Shaping a minibinder against a thioesterase

The target is a thioesterase, a type of enzyme that hydrolyzes thioester bonds, and this sequence may be just one domain of it.

Target sequence: MSPRKSTTQAKLAEAPVANEATGTADATSKGGSDAALFVATLDVRWRDLDAFNHVNNANYLTYLEEARLQWLKGVREWFSETAMPVLAASTLNYRQSIAWPASLHIELRRERLGNSSITLAHRIVDADDTSRLYCDGHVVLVWMNPITGKPVSLPEAIRVAANEHKSD

Starting minibinder, 69 residues: QSLEDEILNNPNLSEVERRQARRLFRLARKVREKHGLSANFVRALAAQFFSKSEDGREIFLEILEDRAS

Modelled complex:
């Protein structure tokens, strides 16, 4: 059904975090709303696991998708007939395995705004011990006109939302 | 043959996916009618919807419910 090719290169900014360490060296820990655009919370589901009680690495992308949709739930007009987001790039650094049970905080930060794109830095941490970093990296979303297949300017709602800080 | 019929009659959909798809098309019609949008809107929404995981689809449906109200 849906294409799995999300790596069509948009010529956009990228986040540089690539360390394998379990620390928080260049990642901001969960602070006040000024540090993160949005923090999603989700509980690991039993079905997310492999046979070794580890969240399957592909499901990290699922968790990040859920976090972005949770953020977008509070943004009124983030899509239209002529402007739909596509995931143009993803970078994930797998720092630690996630075992069940676990509750996660998924922190989103605006790293860059382009004309048609936003780069969101992300961190997946343990909700009960935010020093436990499971994953970090970034995603690039590009707004496209689904009829013409061409990039379009970011919806104003996205520009406004990307400059807000959420307290919840 | 409509996009809705093609999808809802697909034998490879799970019962959960079929229920989610029924909700999608009902909500897409409401949003389309409320805002005077074309059939291309419904096609674009379906593409967005089916690119998502089961849990992502539920969040997307909640977003559409808010848009339709």
């Amino acid at each position: 059904m849906s294409p799995r090719k999300s790596t069509t290169q948009a010529k956009l900014a990228e986040a540089p975090v690539a360390n394998e360490a379990t620390g928080t060296a260049d990642a901001t820990s969960k602070g006040g709303s000024d540090a993160a655009l949005f923090v999603a919370t989700l509980d690991v589901r039993w079905r997310d696991l492999d046979a070794f009680n580890h969240v399957n690495n592909a499901n990290y992308l699922t968790y990040l998708e859920e976090a972005r949709l949770q953020w977008l739930k509070g943004v009124r007009e983030w899509f239209s007939e002529t402007a739909m987001p596509v995931l143009a790039a993803s970078t994930l650094n797998y720092r630690q395995s996630i075992a069940w049970p676990a509750s996660l905080h998924i922190e989103l930060r605006r790293e860059r705004l382009g004309n048609s794109s936003i780069t969101l830095a992300h961190r997946i941490v343990d909700a009960d011990d935010t020093s436990r970093l499971y994953c970090d990296g970034h995603v690039v979303l590009v707004w496209m006109n689904p009829i013409t297949g061409k990039p379009v300017s970011l919806p104003e709602a996205i520009r406004v939302a990307a400059n807000e800080h959420k307290s919840d | 043959q409509s996009l809705e019929d093609e999808i809802l009659n697909n034998p490879n959909l799970s019962e959960v996916e079929r229920r989610q798809a029924r909700r999608l098309f009902r909500l897409a019609r409401k949003v389309r009618e409320k805002h005077g949008l074309s059939a291309n809107f419904v096609r674009a929404l379906a593409a967005q919807f089916f690119s998502k995981s089961e849990d992502g689809r539920e969040i997307f449906l909640e977003i559409l419910e808010d848009r339709a109200s």

The site on the target combines a helical stretch (Thr62, Glu65, Glu66, Leu69, Lys73) with loops carrying Trp78, Phe79, Glu81, Pro146 and Ile147. Met84 and Pro85 lie on a strand, and Arg45 and Arg47 add positive charge. The binder meets this surface with its third and fourth helices and the adjoining loops.

All structures and binding effects here are model predictions, and experiments could show otherwise. Each round makes substitutions in the best design so far, the parent, and is judged against it.

Round one tries K52F, which is expected to enhance affinity. The binder's Lys52, in the loop between its third and fourth helices, rests against the target's Glu65 and Leu69, and phenylalanine keeps both neighbors. The lysine has no salt bridge to give up, and a rigid, nonpolar ring probably covers the leucine better than a flexible, charged chain. The Phe52 design becomes the parent.

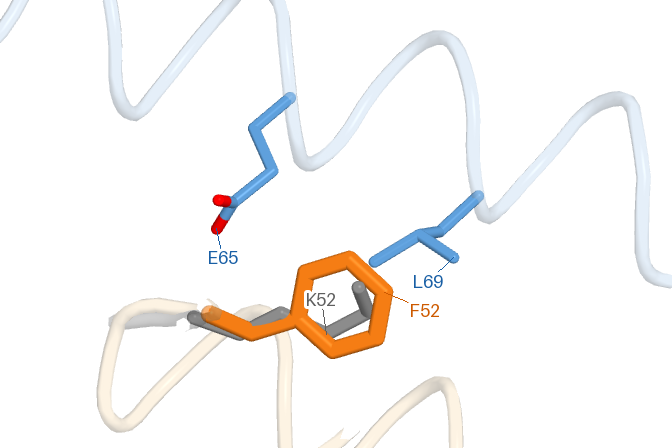
K52F beside the target's Glu65 and Leu69, with the old side chain gray, the new one orange and target residues blue. Here and below, any dashes link polar atoms that lie close in one sampled model; the description keeps to bonds found in a majority of the models.

Round two brings N40G, with no appreciable change in predicted affinity. Asn40, in the binder's third helix, leans on the target's Ile147. Glycine gives up that contact, and the binder's Ala44 also loses touch with the target's Met84. Neither contact seems essential, and the parent stays.

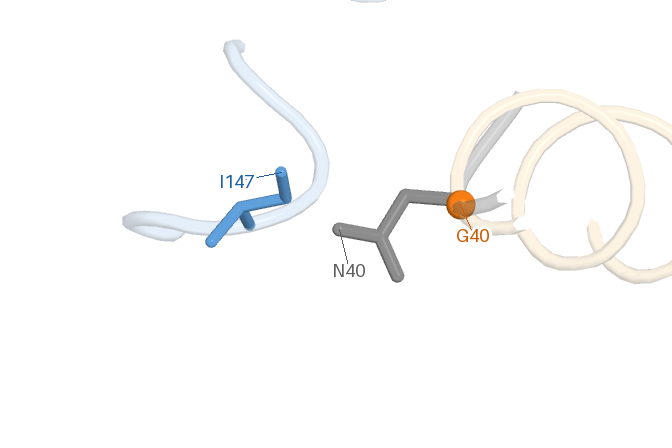
N40G with the target's Ile147.

In round three, A44L, E62D and I63T together are expected to reduce affinity sharply. Leu44 still meets the target's Met84 and Pro146, though the binder's Asn40 leaves Ile147. In the fourth helix, the shorter Asp62 loses glutamate's salt bridge to the target's Lys73, which pairs with the binder's Asp66 instead. Ile63 sits against the target's Lys73 and Trp78, but the smaller, more polar threonine only grazes them. Lost hydrophobic packing is a plausible cause, though the three effects cannot be separated.

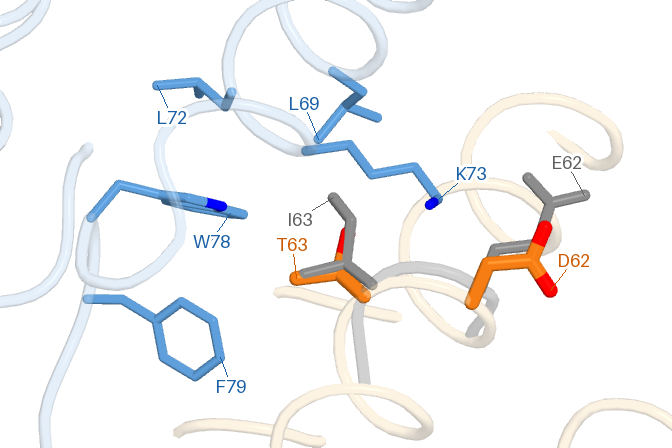
I63T and E62D near the target's Lys73, Trp78 and Phe79.

Round four combines F41W, F52Y and F60Y, and affinity is expected to fall. The contacts change little. Trp41, in the third helix, keeps the target's Phe79 and Glu81, and Tyr52 keeps Glu65 and Leu69. Tyr60, in the fourth helix, holds on to the target's Trp78 but loses Phe79. Each new ring is larger and carries a polar group, which may suit these largely nonpolar contacts less well.

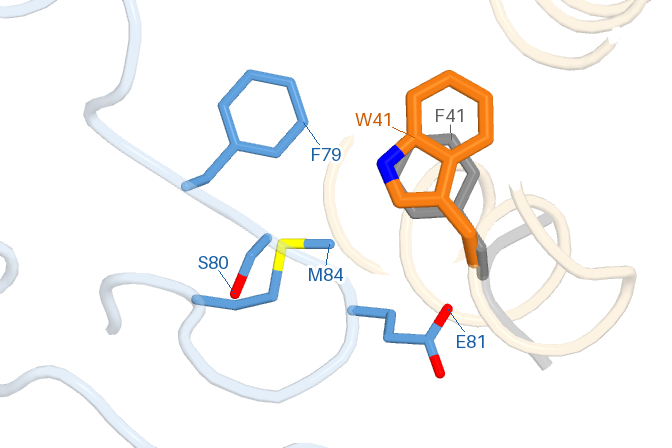
F41W among the target's Phe79, Glu81 and Met84.

Round five tests L37V, A44E and S53A, for a large expected loss of affinity. The variant has no reliably predicted binding position, so only the parent's contacts offer clues. Leu37, in a binder loop, merely brushes the target's Glu81. Glu44 would bring a charge to the target's nonpolar Met84 and Pro146, while Ala53 lacks the hydroxyl that the loop's Ser53 uses to hydrogen-bond with the target's Glu65. Either could be costly.

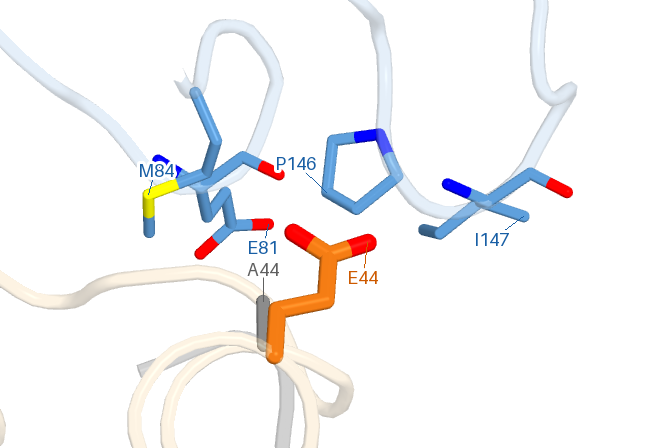
A44E, overlaid on the parent's pose, near the target's Met84 and Pro146.

F52H, I59Y and R67M make up round six and are expected to reduce affinity greatly. Again the binder cannot be placed with confidence. Histidine would put a more polar ring against the target's Leu69. Tyrosine may crowd the spot where Ile59, in the fourth helix, meets the target's Glu66 and Leu69. Near that helix's end, methionine cannot reproduce Arg67's hydrogen bond to the backbone of the target's Arg76.

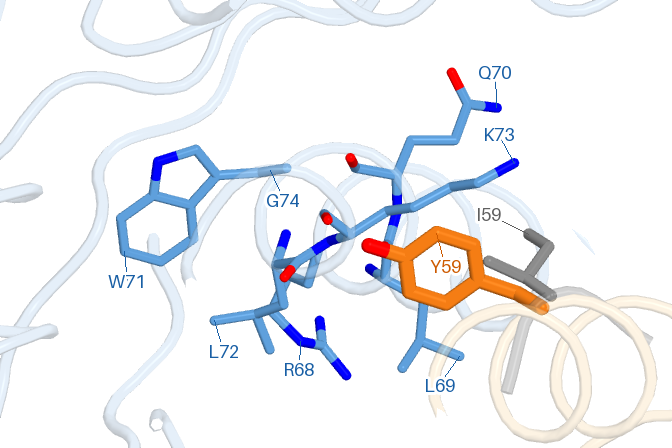
I59Y, overlaid on the parent's pose, by the target's Leu69, Gln70 and Lys73.

With L45R, I59D and R67Y in round seven, expected affinity drops steeply, and the modelled arrangement is too uncertain to read. In the parent, the third helix's Leu45 lies against the target's Phe79, and Ile59 against Glu66 and Leu69. Both would become charged, with Asp59 facing a like charge on the target's Glu66. Tyr67 also removes the arginine that bonds to the target's backbone. Any of these could contribute.

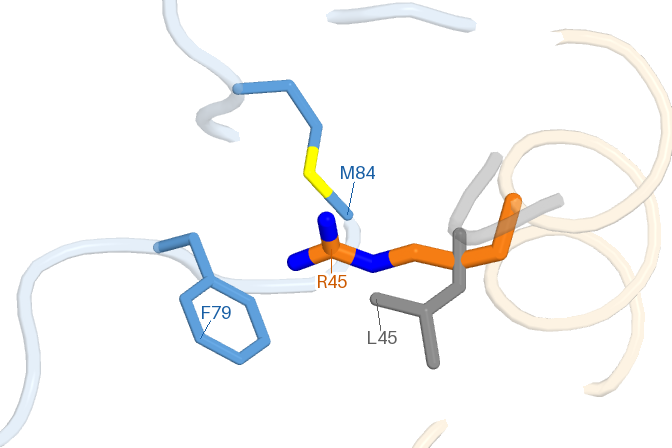
L45R, overlaid on the parent's pose, with the target's Phe79 and Met84.

Round eight makes the single substitution A44Y, which is expected to reduce affinity. Alanine's methyl group nestles against the target's Met84 and Pro146. Tyrosine keeps Pro146 but trades Met84 for Ile147, and the binder's Asn40 loses its own contact with Ile147. There seems to be little spare room here, a reading consistent with the earlier leucine and glutamate variants.

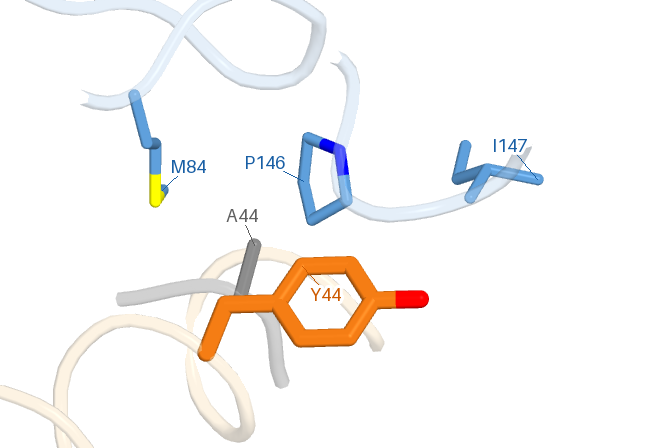
A44Y with the target's Met84, Pro146 and Ile147.

In round nine, D66E leaves expected affinity essentially unchanged. The binder's Asp66, late in the fourth helix, only skims the target's Lys73, and the longer glutamate does the same. The extra reach creates no salt bridge, and the parent keeps aspartate.

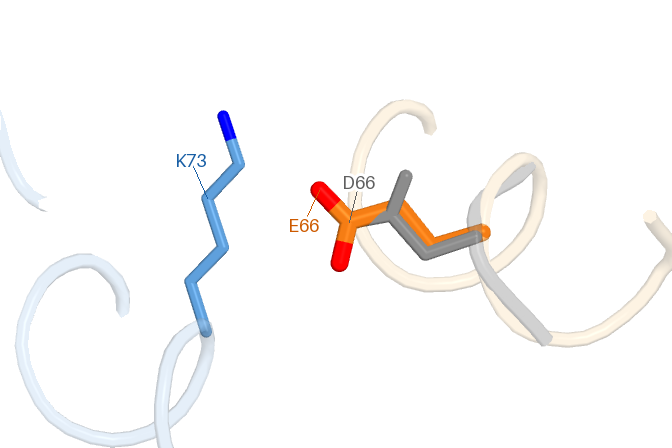
D66E near the target's Lys73.

Round ten introduces S38R, F52I and S53N, and a large reduction in affinity is expected. No dependable bound structure emerges. In the parent, the binder's loop residues Ser38 and Ser53 hydrogen-bond to the target's Glu81 and Glu65 respectively, through both backbone and side chain. Arginine and asparagine can donate hydrogen bonds too, but their longer reach may spoil this close geometry. Isoleucine also removes the ring that meets the target's Leu69.

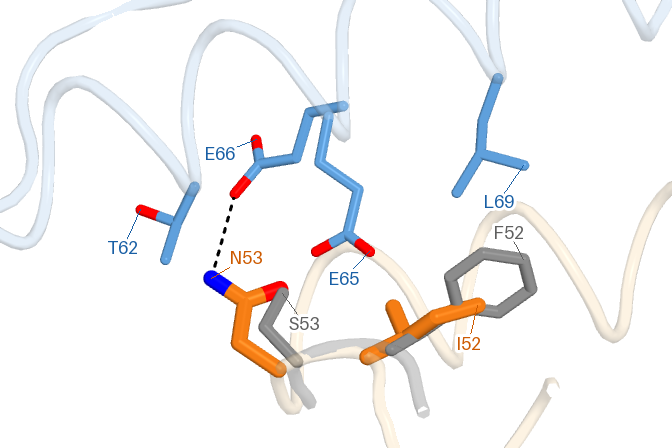
S53N and F52I beside the target's Thr62, Glu65, Glu66 and Leu69.

Round eleven's F52L, G56Y and I59K are expected to reduce affinity severely, and the binder's placement is uncertain. Gly56, early in the fourth helix, just skirts the target's Glu65, Glu66 and Leu69, and may leave too little space for a tyrosine. Lys59 could in principle pair with the target's Glu66, but it sacrifices a branched hydrophobic side chain beside Leu69, where Leu52 also replaces the ring. Which change matters most is unresolved.

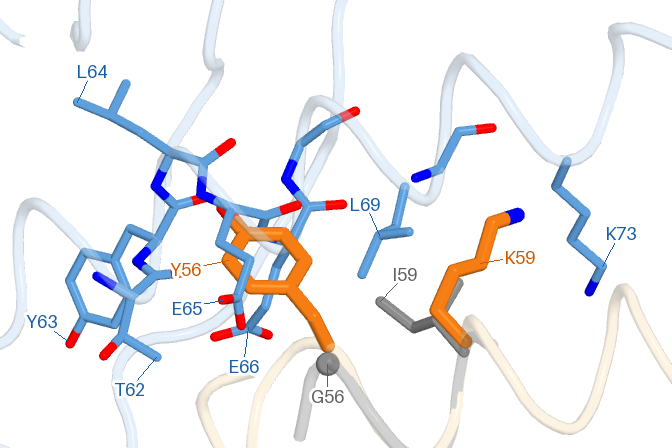
G56Y and I59K, overlaid on the parent's pose, along the target's Glu65, Glu66 and Leu69.

For round twelve, Q48E, D66N and R67Y, expected affinity is far lower. Gln48, in the binder's third helix, hydrogen-bonds to the backbone of the target's Pro85, whereas glutamate, lacking the amide donor, simply lies against Met84. Tyr67 likewise swaps a hydrogen bond to the target's Arg76 backbone for contact with Glu77. Asn66 remains marginal, and the binder's Ile59 gains contact with the target's Lys73. The lost backbone bonds are the likeliest explanation.

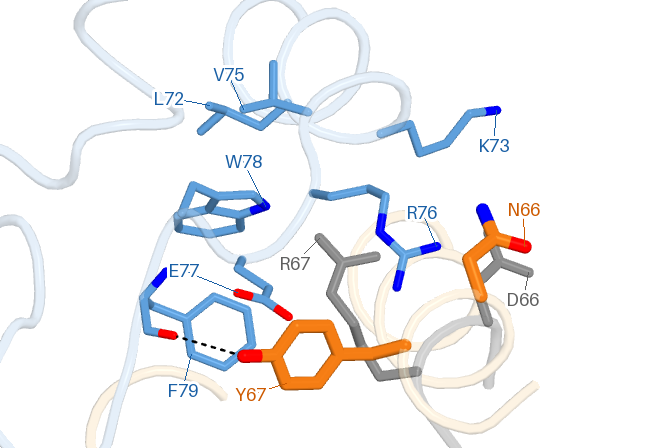
R67Y and D66N near the target's Lys73, Arg76 and Glu77.

Round thirteen joins H35E, A47R and D55P, a set expected to enhance affinity. Position 35, in the second helix, makes no lasting target contact before or after, and the binder's new Arg47, in the third helix, only brushes the target's Pro146. The visible change is near the start of the fourth helix. There Asp55 forms salt bridges with the target's Arg45 and Arg47 but sits close to its negatively charged Glu66. Pro55 instead fits against the target's Arg45, Thr62 and Glu66, while the binder's Glu54 picks up a salt bridge to the target's Arg47.

Proline often suits the first turn of a helix, and here it may relieve charge repulsion too, although no variant tests it alone. All three substitutions pass into the new parent.

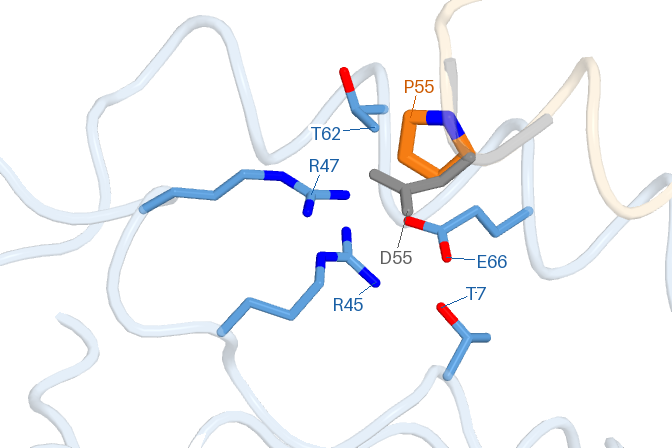
D55P among the target's Arg45, Arg47, Thr62 and Glu66.

In round fourteen, L37K, L45A and P55D are expected to reduce affinity drastically, with no trustworthy binding position. Lys37 replaces a leucine only loosely in touch with the target's Glu81, Ala45 removes most of the side chain that meets Phe79, and Asp55 would restore the negative charge near Glu66. Earlier parents accommodate Asp55, so that reversal is unlikely to be the whole explanation.

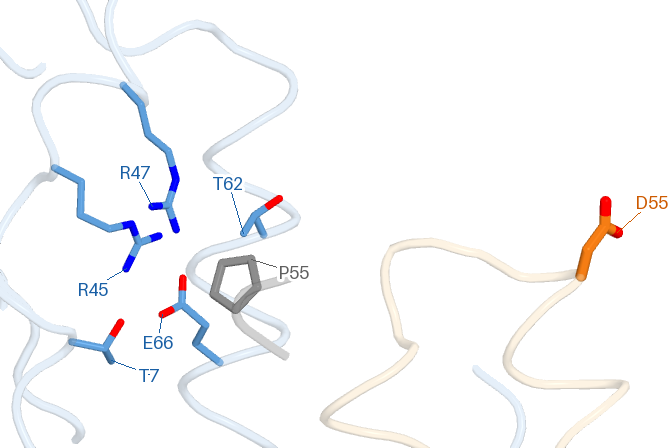
P55D, overlaid on the parent's pose, with the target's Arg45, Arg47, Thr62 and Glu66.

Round fifteen changes one residue, E62W, and expected affinity plunges. The binder's Glu62 lies along the target's Lys73 and forms a salt bridge with it. Tryptophan removes the charge and adds considerable bulk, and the variant can no longer be confidently positioned. Along with the Asp62 variant, this suggests that glutamate's charge and length both matter, though bulk alone could be the problem here.

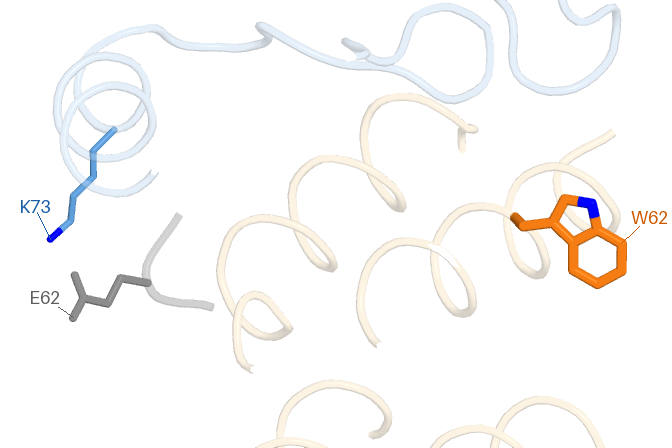
E62W, overlaid on the parent's pose, beside the target's Lys73.

Round sixteen tries L64I, and expected affinity stays about level. Both side chains reach from the fourth helix to the target's Phe79, so this spot appears to accept either shape. Elsewhere, the binder's Ser38 loses its backbone hydrogen bond to the target's Glu81 without an evident penalty. The parent keeps leucine.

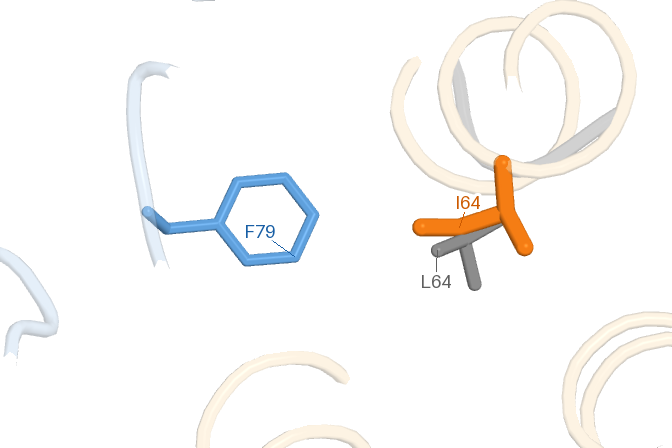
L64I against the target's Phe79.

The best design overall is the one from round thirteen, carrying H35E, A47R, K52F and D55P. It is expected to bind more tightly than the starting design, and its interface is predicted with confidence.

Final sequence: QSLEDEILNNPNLSEVERRQARRLFRLARKVREKEGLSANFVRALARQFFSFSEPGREIFLEILEDRAS

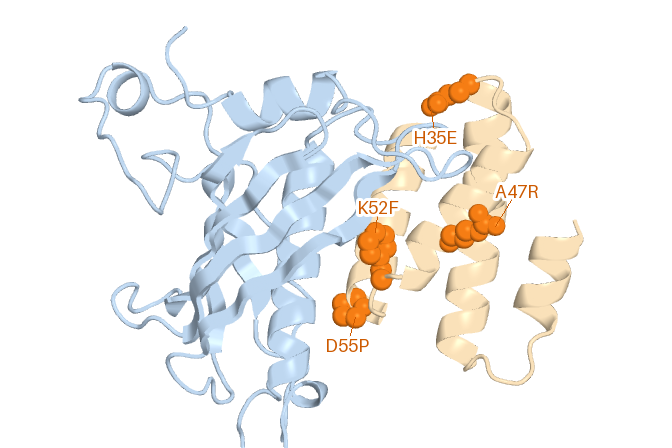
The final complex, with the target pale blue, the binder pale orange and side chains that differ from the start shown as orange spheres.

Against this target, the predictions favor hydrophobic cover for two patches. The binder's Phe41, Leu45, Phe60, Ile63 and Leu64 gather around the target's Trp78 and Phe79, while Phe52 and Ile59 cover Leu69. Position 44 does best small, and Pro55 with Glu54 appears to suit the mixed charges around the target's Arg47 and Glu66.

The favored polar contacts are the binder's Ser38 and Ser53 to the target's Glu81 and Glu65, Glu62 to Lys73, and Gln48 and Arg67 to the target's backbone. Binder positions 40, 64 and 66 tolerate the changes tried. The clearest things to avoid are a large ring at position 44 and tryptophan in place of Glu62. The predictions also disfavor charging or shrinking the hydrophobic contacts and removing hydrogen-bond donors, though that evidence comes from combined substitutions and is less certain for any one position.